A histidine flanked by glutamates marks the binding site on the target, an Immunity protein 30 domain-containing protein from Alteromonadales. The site also takes in an aspartate-rich helix and a helical patch of asparagines and tyrosines.

Target sequence: MNFESELKKVTFDEYGEVERDQLYDFIDKLELIENKRDSIPYIFNLFENNFDKEFGEPGPLVHFIEEDFDYFEILKKSIEKQPTLITIKMVNRIINGVSNTEKEEWLSILESISNNHAIDNKLSELASEYLSYQRDEI

Starting minibinder, 87 residues: MLERIRELLRERGIREAEEAVEAIRELAEELPLPPRPRSREAERALREAIERIAEETGGNEEIAFLLAAYFIDGDMPPEQALFEFRR

All structures and binding outcomes here are computed, and none comes from measurement. Each round makes replacements in the binder and is compared with the parent sequence, the best design up to that point.

Round 1 changes R to K at position 36 and Q to S at position 80. Loop residue R36 rests on target H63 and pairs with E67, while Q80, in helix 5, hydrogen-bonds to target N92 and N96. Per the model, binding moves upward, and both replacements are kept. K36 stays on H63 but pairs with target E66, near the like charge of R93. S80 keeps the N96 bond, loses N92 and adds a backbone hydrogen bond with target Y133, which binder F83 now touches too. These mixed changes single out neither replacement.

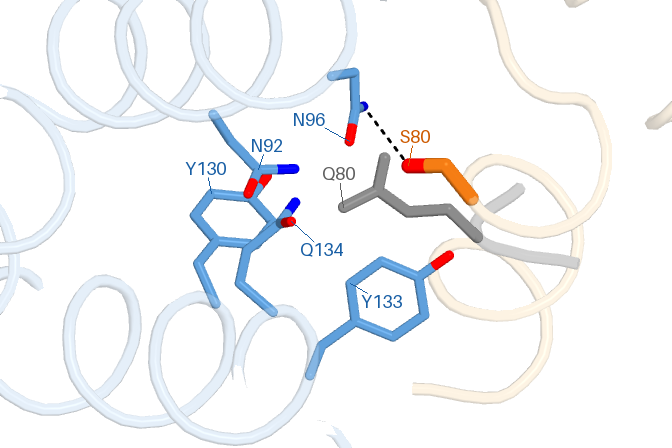
Q to S at position 80, with the old side chain gray, the new one orange, and target N92, N96, Y130, Y133 and Q134 blue. The close-ups each come from a single predicted structure, whose polar contacts are dashed; the discussion ignores those that don't recur across predictions.

Round 2 changes G to W at position 74 and E to M at position 84. Loop residue G74 grazes target R93; E84, in helix 5, hydrogen-bonds to target Y130 and lies near E57. The prediction: a much worse binder. The variant cannot be placed reliably on the target, perhaps because the loop needs glycine's small size and flexibility.

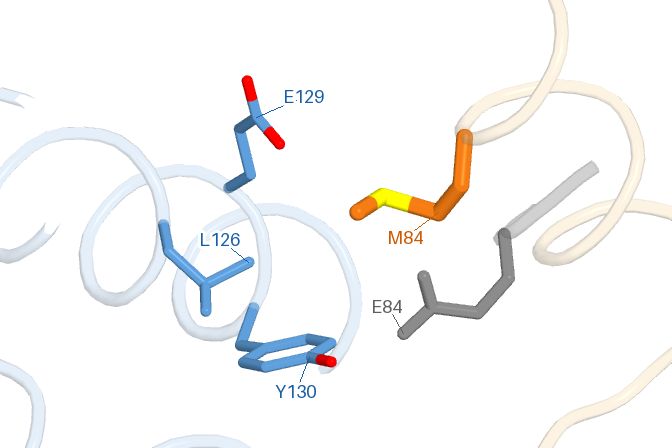
E to M at position 84, beside target L126, E129 and Y130.

Round 3 changes P to A at position 77 and R to P at position 87. Loop residue P77 lies against target N96, and terminal R87 forms a salt bridge with target E129. If these replacements are made, the binder is expected to bind far worse. No dependable bound structure emerges. Proline cannot supply the salt bridge, although the loss of rigidity at position 77 may also contribute.

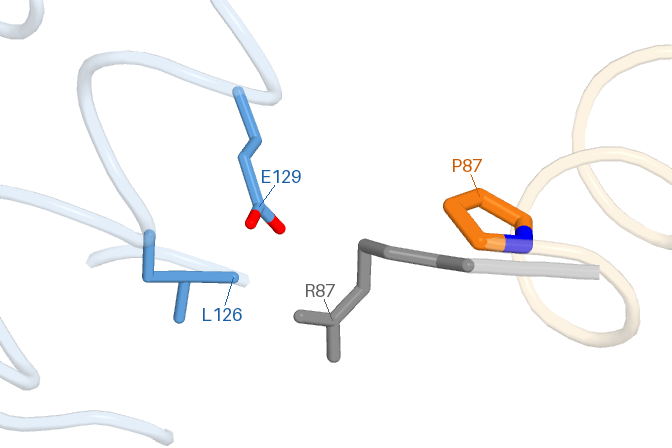
R to P at position 87, laid onto the parent's pose, with target L126 and E129.

Round 4 changes P to D at position 77 and S to Q at position 80. Both old residues contact target N96, and S80 also meets Y133. Modelled binding moves sharply upward, and this variant becomes the parent sequence. Q80 bonds to both N92 and N96 while keeping the backbone bond with Y133. D77 rests on N96, and binder M76 reaches target G97. Glutamine's longer reach and neutral amide plausibly suit the asparagines, but its share cannot be separated from that of D77.

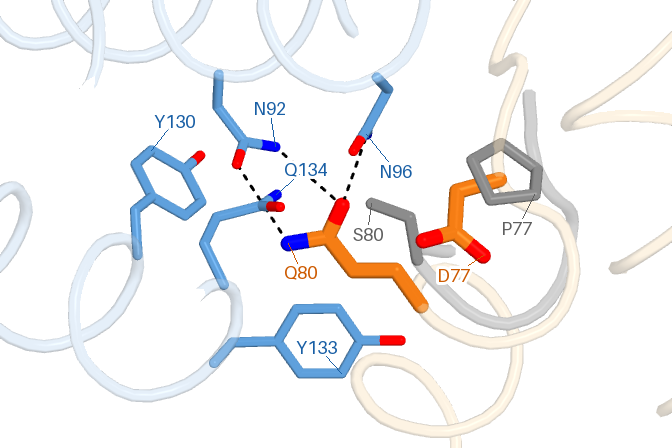
S to Q at position 80 and P to D at position 77, with target N92, N96, Y130, Y133 and Q134.

Round 5 changes D to N at position 73 and G to E at position 74. D73, in helix 4, touches target E57 and makes backbone hydrogen bonds with H63 and R93; G74 only brushes R93. The computed result: a much weaker binder. Its placement is uncertain, but losing glycine may distort the turn that presents those backbone bonds.

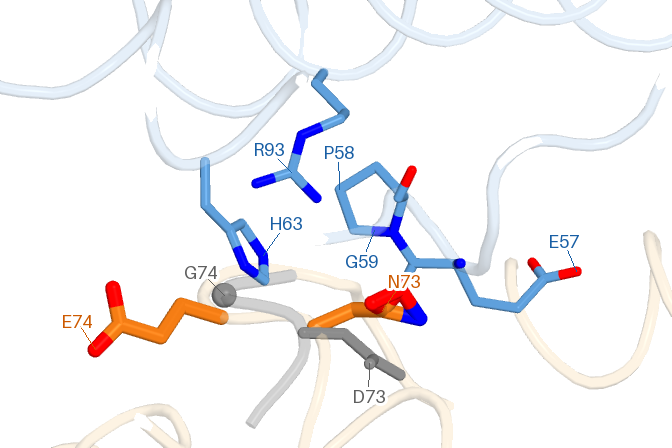
D to N at position 73 and G to E at position 74, with target E57, P58, G59, H63 and R93.

Round 6 changes R to K at position 38 and M to R at position 76, both in loops. R38 pairs with target E31 and E67 but sits near the target's own K36, while M76 lies on target G97. With these replacements, the binder is predicted to bind better, and both are carried forward. K38 keeps only the E67 salt bridge, R76 settles on target N96, and binder D77 shifts from N96 to Y133. Relief of charge repulsion or the rearranged loop contacts could account for the gain.

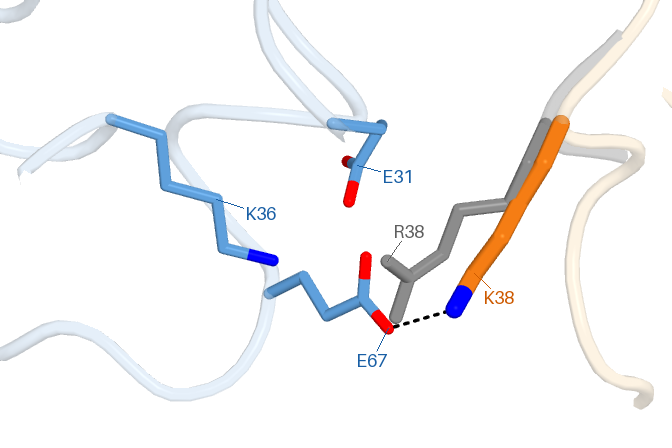
R to K at position 38, with target E31, K36 and E67.

Round 7 changes K to S at position 36 and Q to D at position 80. Binder K36 contacts target H63 and E66, and Q80 engages target N92, N96 and Y133. Per the model, binding falls steeply. S36 keeps H63 without the salt bridge, D80 loses N92, and binder D73 gives up its backbone bond with H63. Removing a positive charge and adding a negative one probably suits this acidic target poorly.

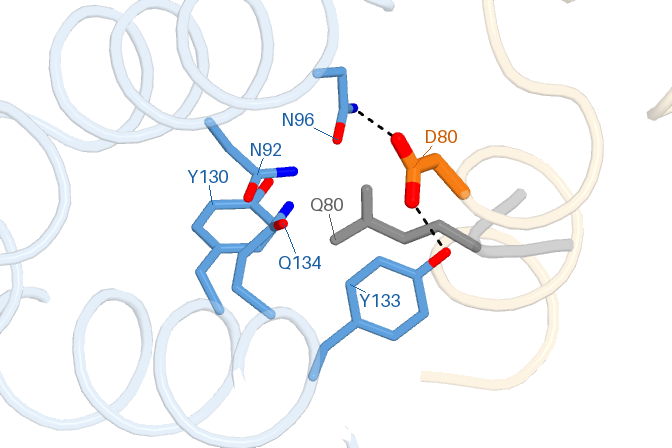
Q to D at position 80, with target N92, N96, Y130, Y133 and Q134.

Round 8 changes E to L at position 43 and E to D at position 84. E43, in helix 3, pairs with target R20 and hydrogen-bonds to Y24, whereas E84 now only skims target Y130. The prediction: a far worse binder. No bound arrangement is trustworthy. Leucine can make neither polar interaction of E43, a plausible cause, though aspartate may also destabilize helix 5.

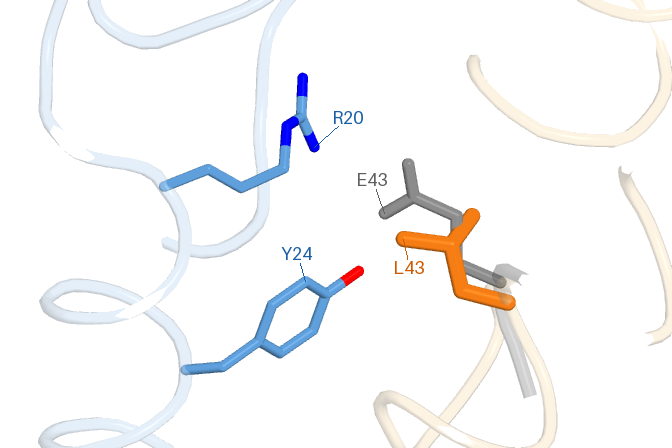
E to L at position 43, superimposed on the parent's pose, with target R20 and Y24.

Round 9 changes E to Q at position 43 and D to S at position 77. E43 holds target R20 and Y24, and D77 hydrogen-bonds to target Y133. If both are replaced, binding is expected to be much poorer. Q43 keeps the Y24 bond but loses R20, S77 lies on target N96 instead of Y133, and binder D73 loses its bond with H63. A neutral amide cannot form a salt bridge, so the charge at position 43 may matter, as may the hold on Y133.

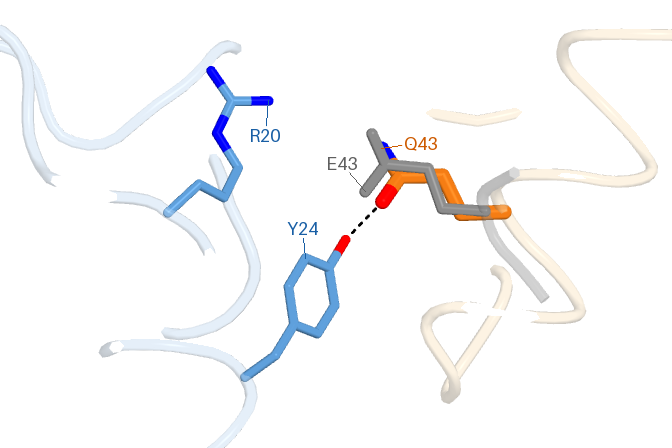
E to Q at position 43, with target R20 and Y24.

Round 10 changes E to V at position 79 and R to K at position 87. E79, in helix 5, lightly touches target Y133, and R87 pairs with target E129. Computed binding moves far downward, leaving no reliable contacts to explain why. Valine's low helix propensity and lysine's shorter reach are both candidates.

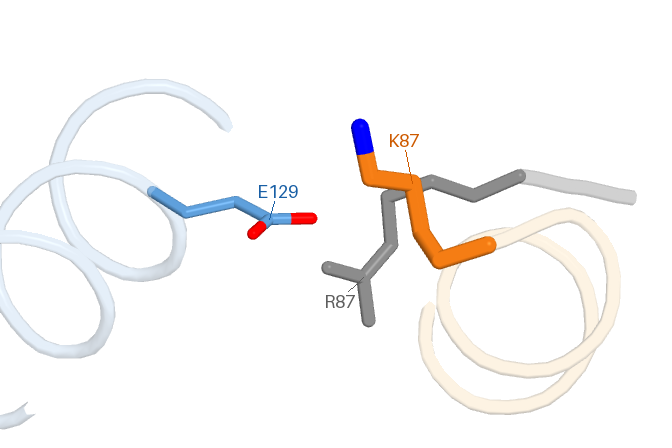
R to K at position 87, laid onto the parent's pose, with target E129.

Round 11 changes S to V at position 39 and R to Y at position 76. Loop residue S39 grazes target Y24, and R76 rests on target N96. The modelled outcome: a much worse binder. Its position on the target is unresolved. Serine just ahead of helix 3 may cap that helix, which valine cannot do, and a rigid ring may fit poorly at position 76.

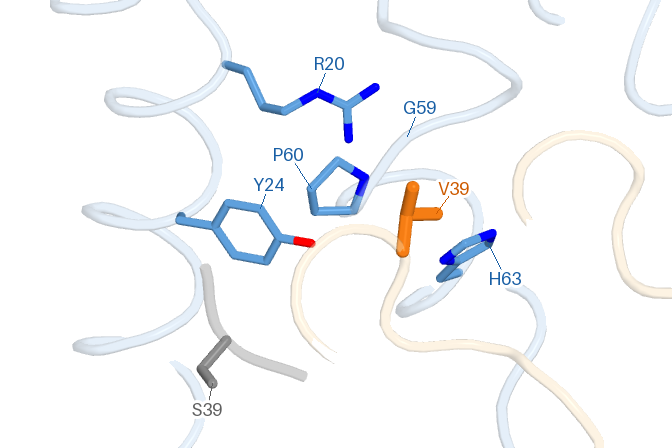
S to V at position 39, laid onto the parent's pose, with target R20, Y24, G59, P60 and H63.

Round 12 changes S to R at position 39 and D to K at position 73. S39 has only its marginal contact with target Y24, while D73 meets target E57, H63 and R93. With these replacements, the binder is predicted to bind far worse. The model settles on no clear complex. Reversing the charge near R93 could be unfavorable, as could a bulky residue at position 39.

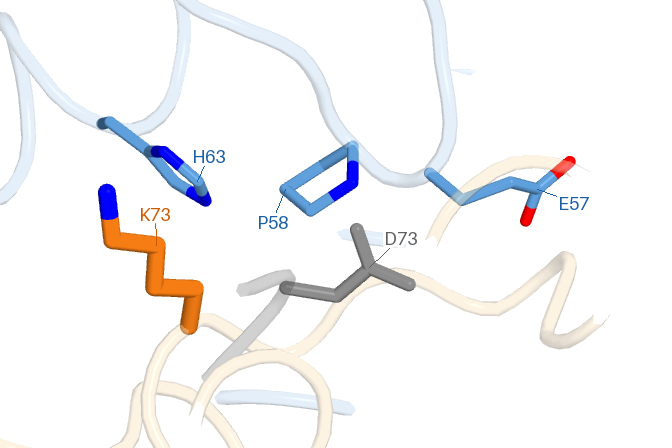
D to K at position 73, superimposed on the parent's pose, with target E57, P58 and H63.

Round 13 changes K to R at position 36 and N to D at position 60. Binder K36 lies on target H63 and pairs with E66; loop residue N60 has no consistent target contact. Per the model, binding moves neither clearly up nor down, and the parent sequence stays. R36 keeps H63 without a salt bridge, and binder R40 loses its pairing with target D28. This suggests that the bridges to E66 and D28 are dispensable here.

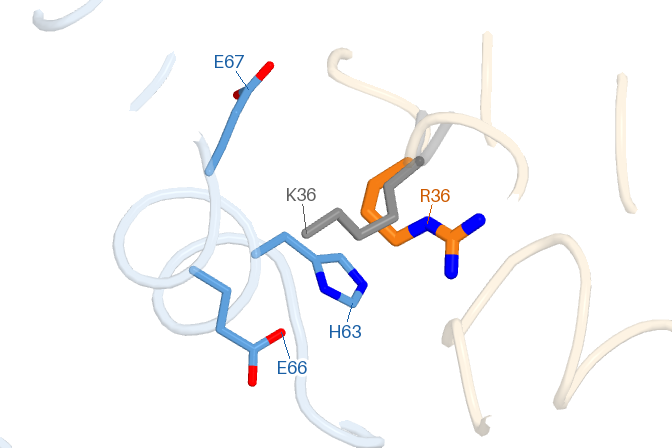
K to R at position 36, with target H63, E66 and E67.

Round 14 changes S to T at position 39 and Q to S at position 80. S39 brushes target Y24, and Q80 spans target N92 and N96. The prediction: a much weaker binder. T39 still only grazes Y24, while S80 loses N92. Binder R40 and D73 lose backbone bonds with target D21 and H63, respectively, and R76 leaves N96. Since S80 accompanied a gain in round 1, its effect may depend on its neighbors, or branched threonine may disturb the start of helix 3.

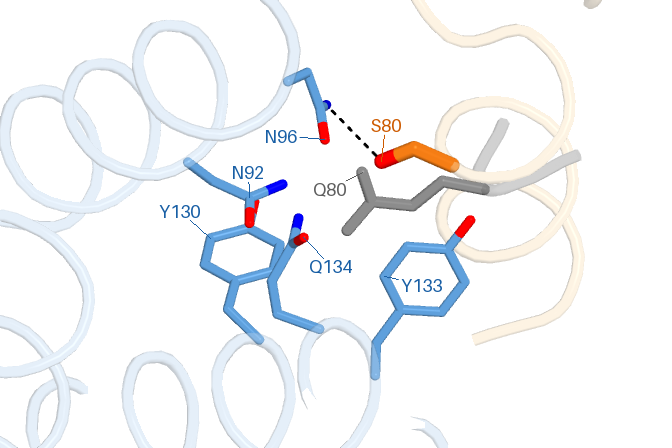
Q to S at position 80, with target N92, N96, Y130, Y133 and Q134.

Round 15 changes Q to D at position 80 and E to R at position 84. Q80 bonds to target N92 and N96, and E84 scarcely meets target Y130. If these replacements are made, the binder is expected to bind much worse. D80 retains both asparagine bonds and R84 rests on Y130, so the local contacts do not explain the drop. Losses elsewhere may contribute, including the salt bridge from binder R87 to target E129.

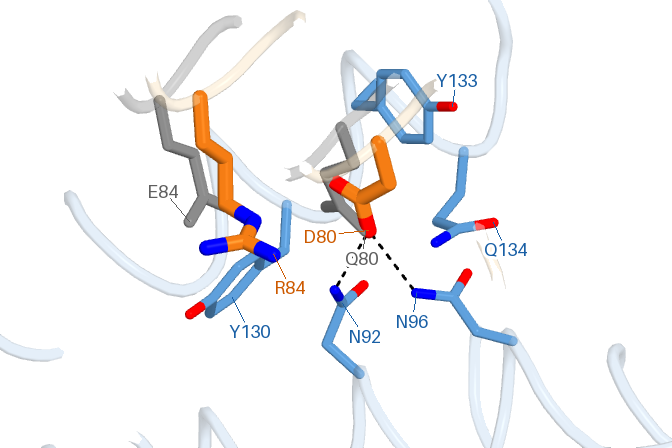
Q to D at position 80 and E to R at position 84, with target N92, N96, Y130, Y133 and Q134.

Round 16 changes R to N at position 76 and F to P at position 83. R76 lies against target N96, and F83, in helix 5, against target I138. Modelled binding moves steeply downward, and no credible placement is found. Proline probably disrupts the helix as well as removing an aromatic contact, though N76 may share the responsibility.

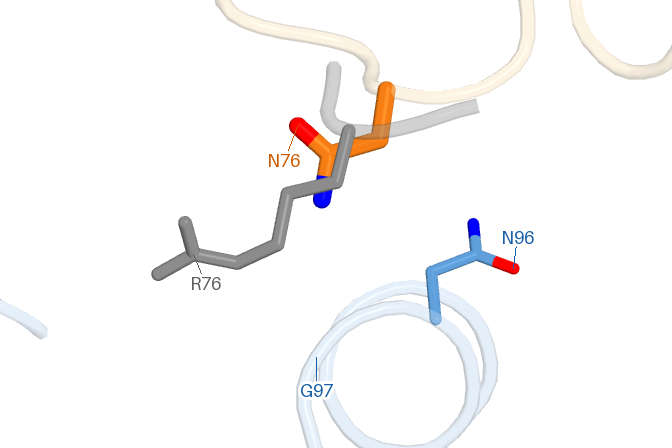
R to N at position 76, with target N96 and G97.

The best design overall comes from round 6. It has a confidently modelled interface and is predicted to bind far better than the start. It carries R to K at positions 36 and 38, M to R at position 76 and P to D at position 77.

Final sequence: MLERIRELLRERGIREAEEAVEAIRELAEELPLPPKPKSREAERALREAIERIAEETGGNEEIAFLLAAYFIDGDRDPEQALFEFRR

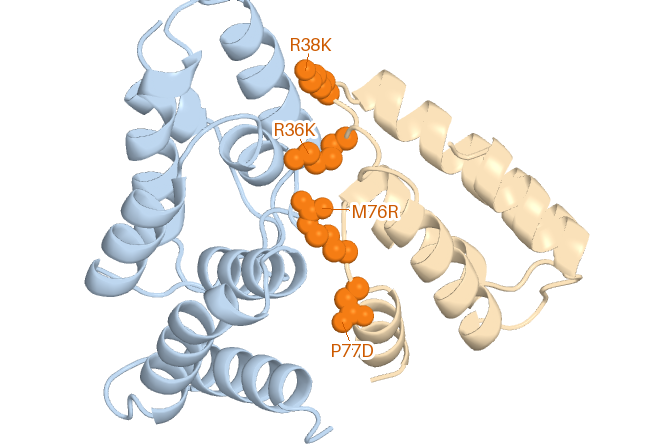
The whole final complex, with the target pale blue, the binder pale orange and side chains that differ from the start as orange spheres.

The predictions favor a largely polar binder whose charges match the target locally. Basic residues at binder positions 36 and 38 face target H63, E66 and E67, with either lysine or arginine apparently acceptable at 36. Binder R40, never varied, pairs with target D21, D25 and D28, while an acidic residue at 43 engages target R20 and Y24. Binder D73 makes backbone bonds with target H63 and R93, followed by glycine at 74 and an aspartate at 75 that pairs with R93. Against target N92, N96 and Y133, the favored combination is R76, D77 and the neutral amide of Q80. An aromatic ring at 83 and arginine at 87 reach target I138 and E129, respectively.

Because every replacement came paired with another, the cautions are tentative. The predictions disfavor variants with larger side chains at 39 or 74, loss of the acid at 43, 73 or 77, aspartate at 80, proline in helix 5, or replacement of E84 or R87.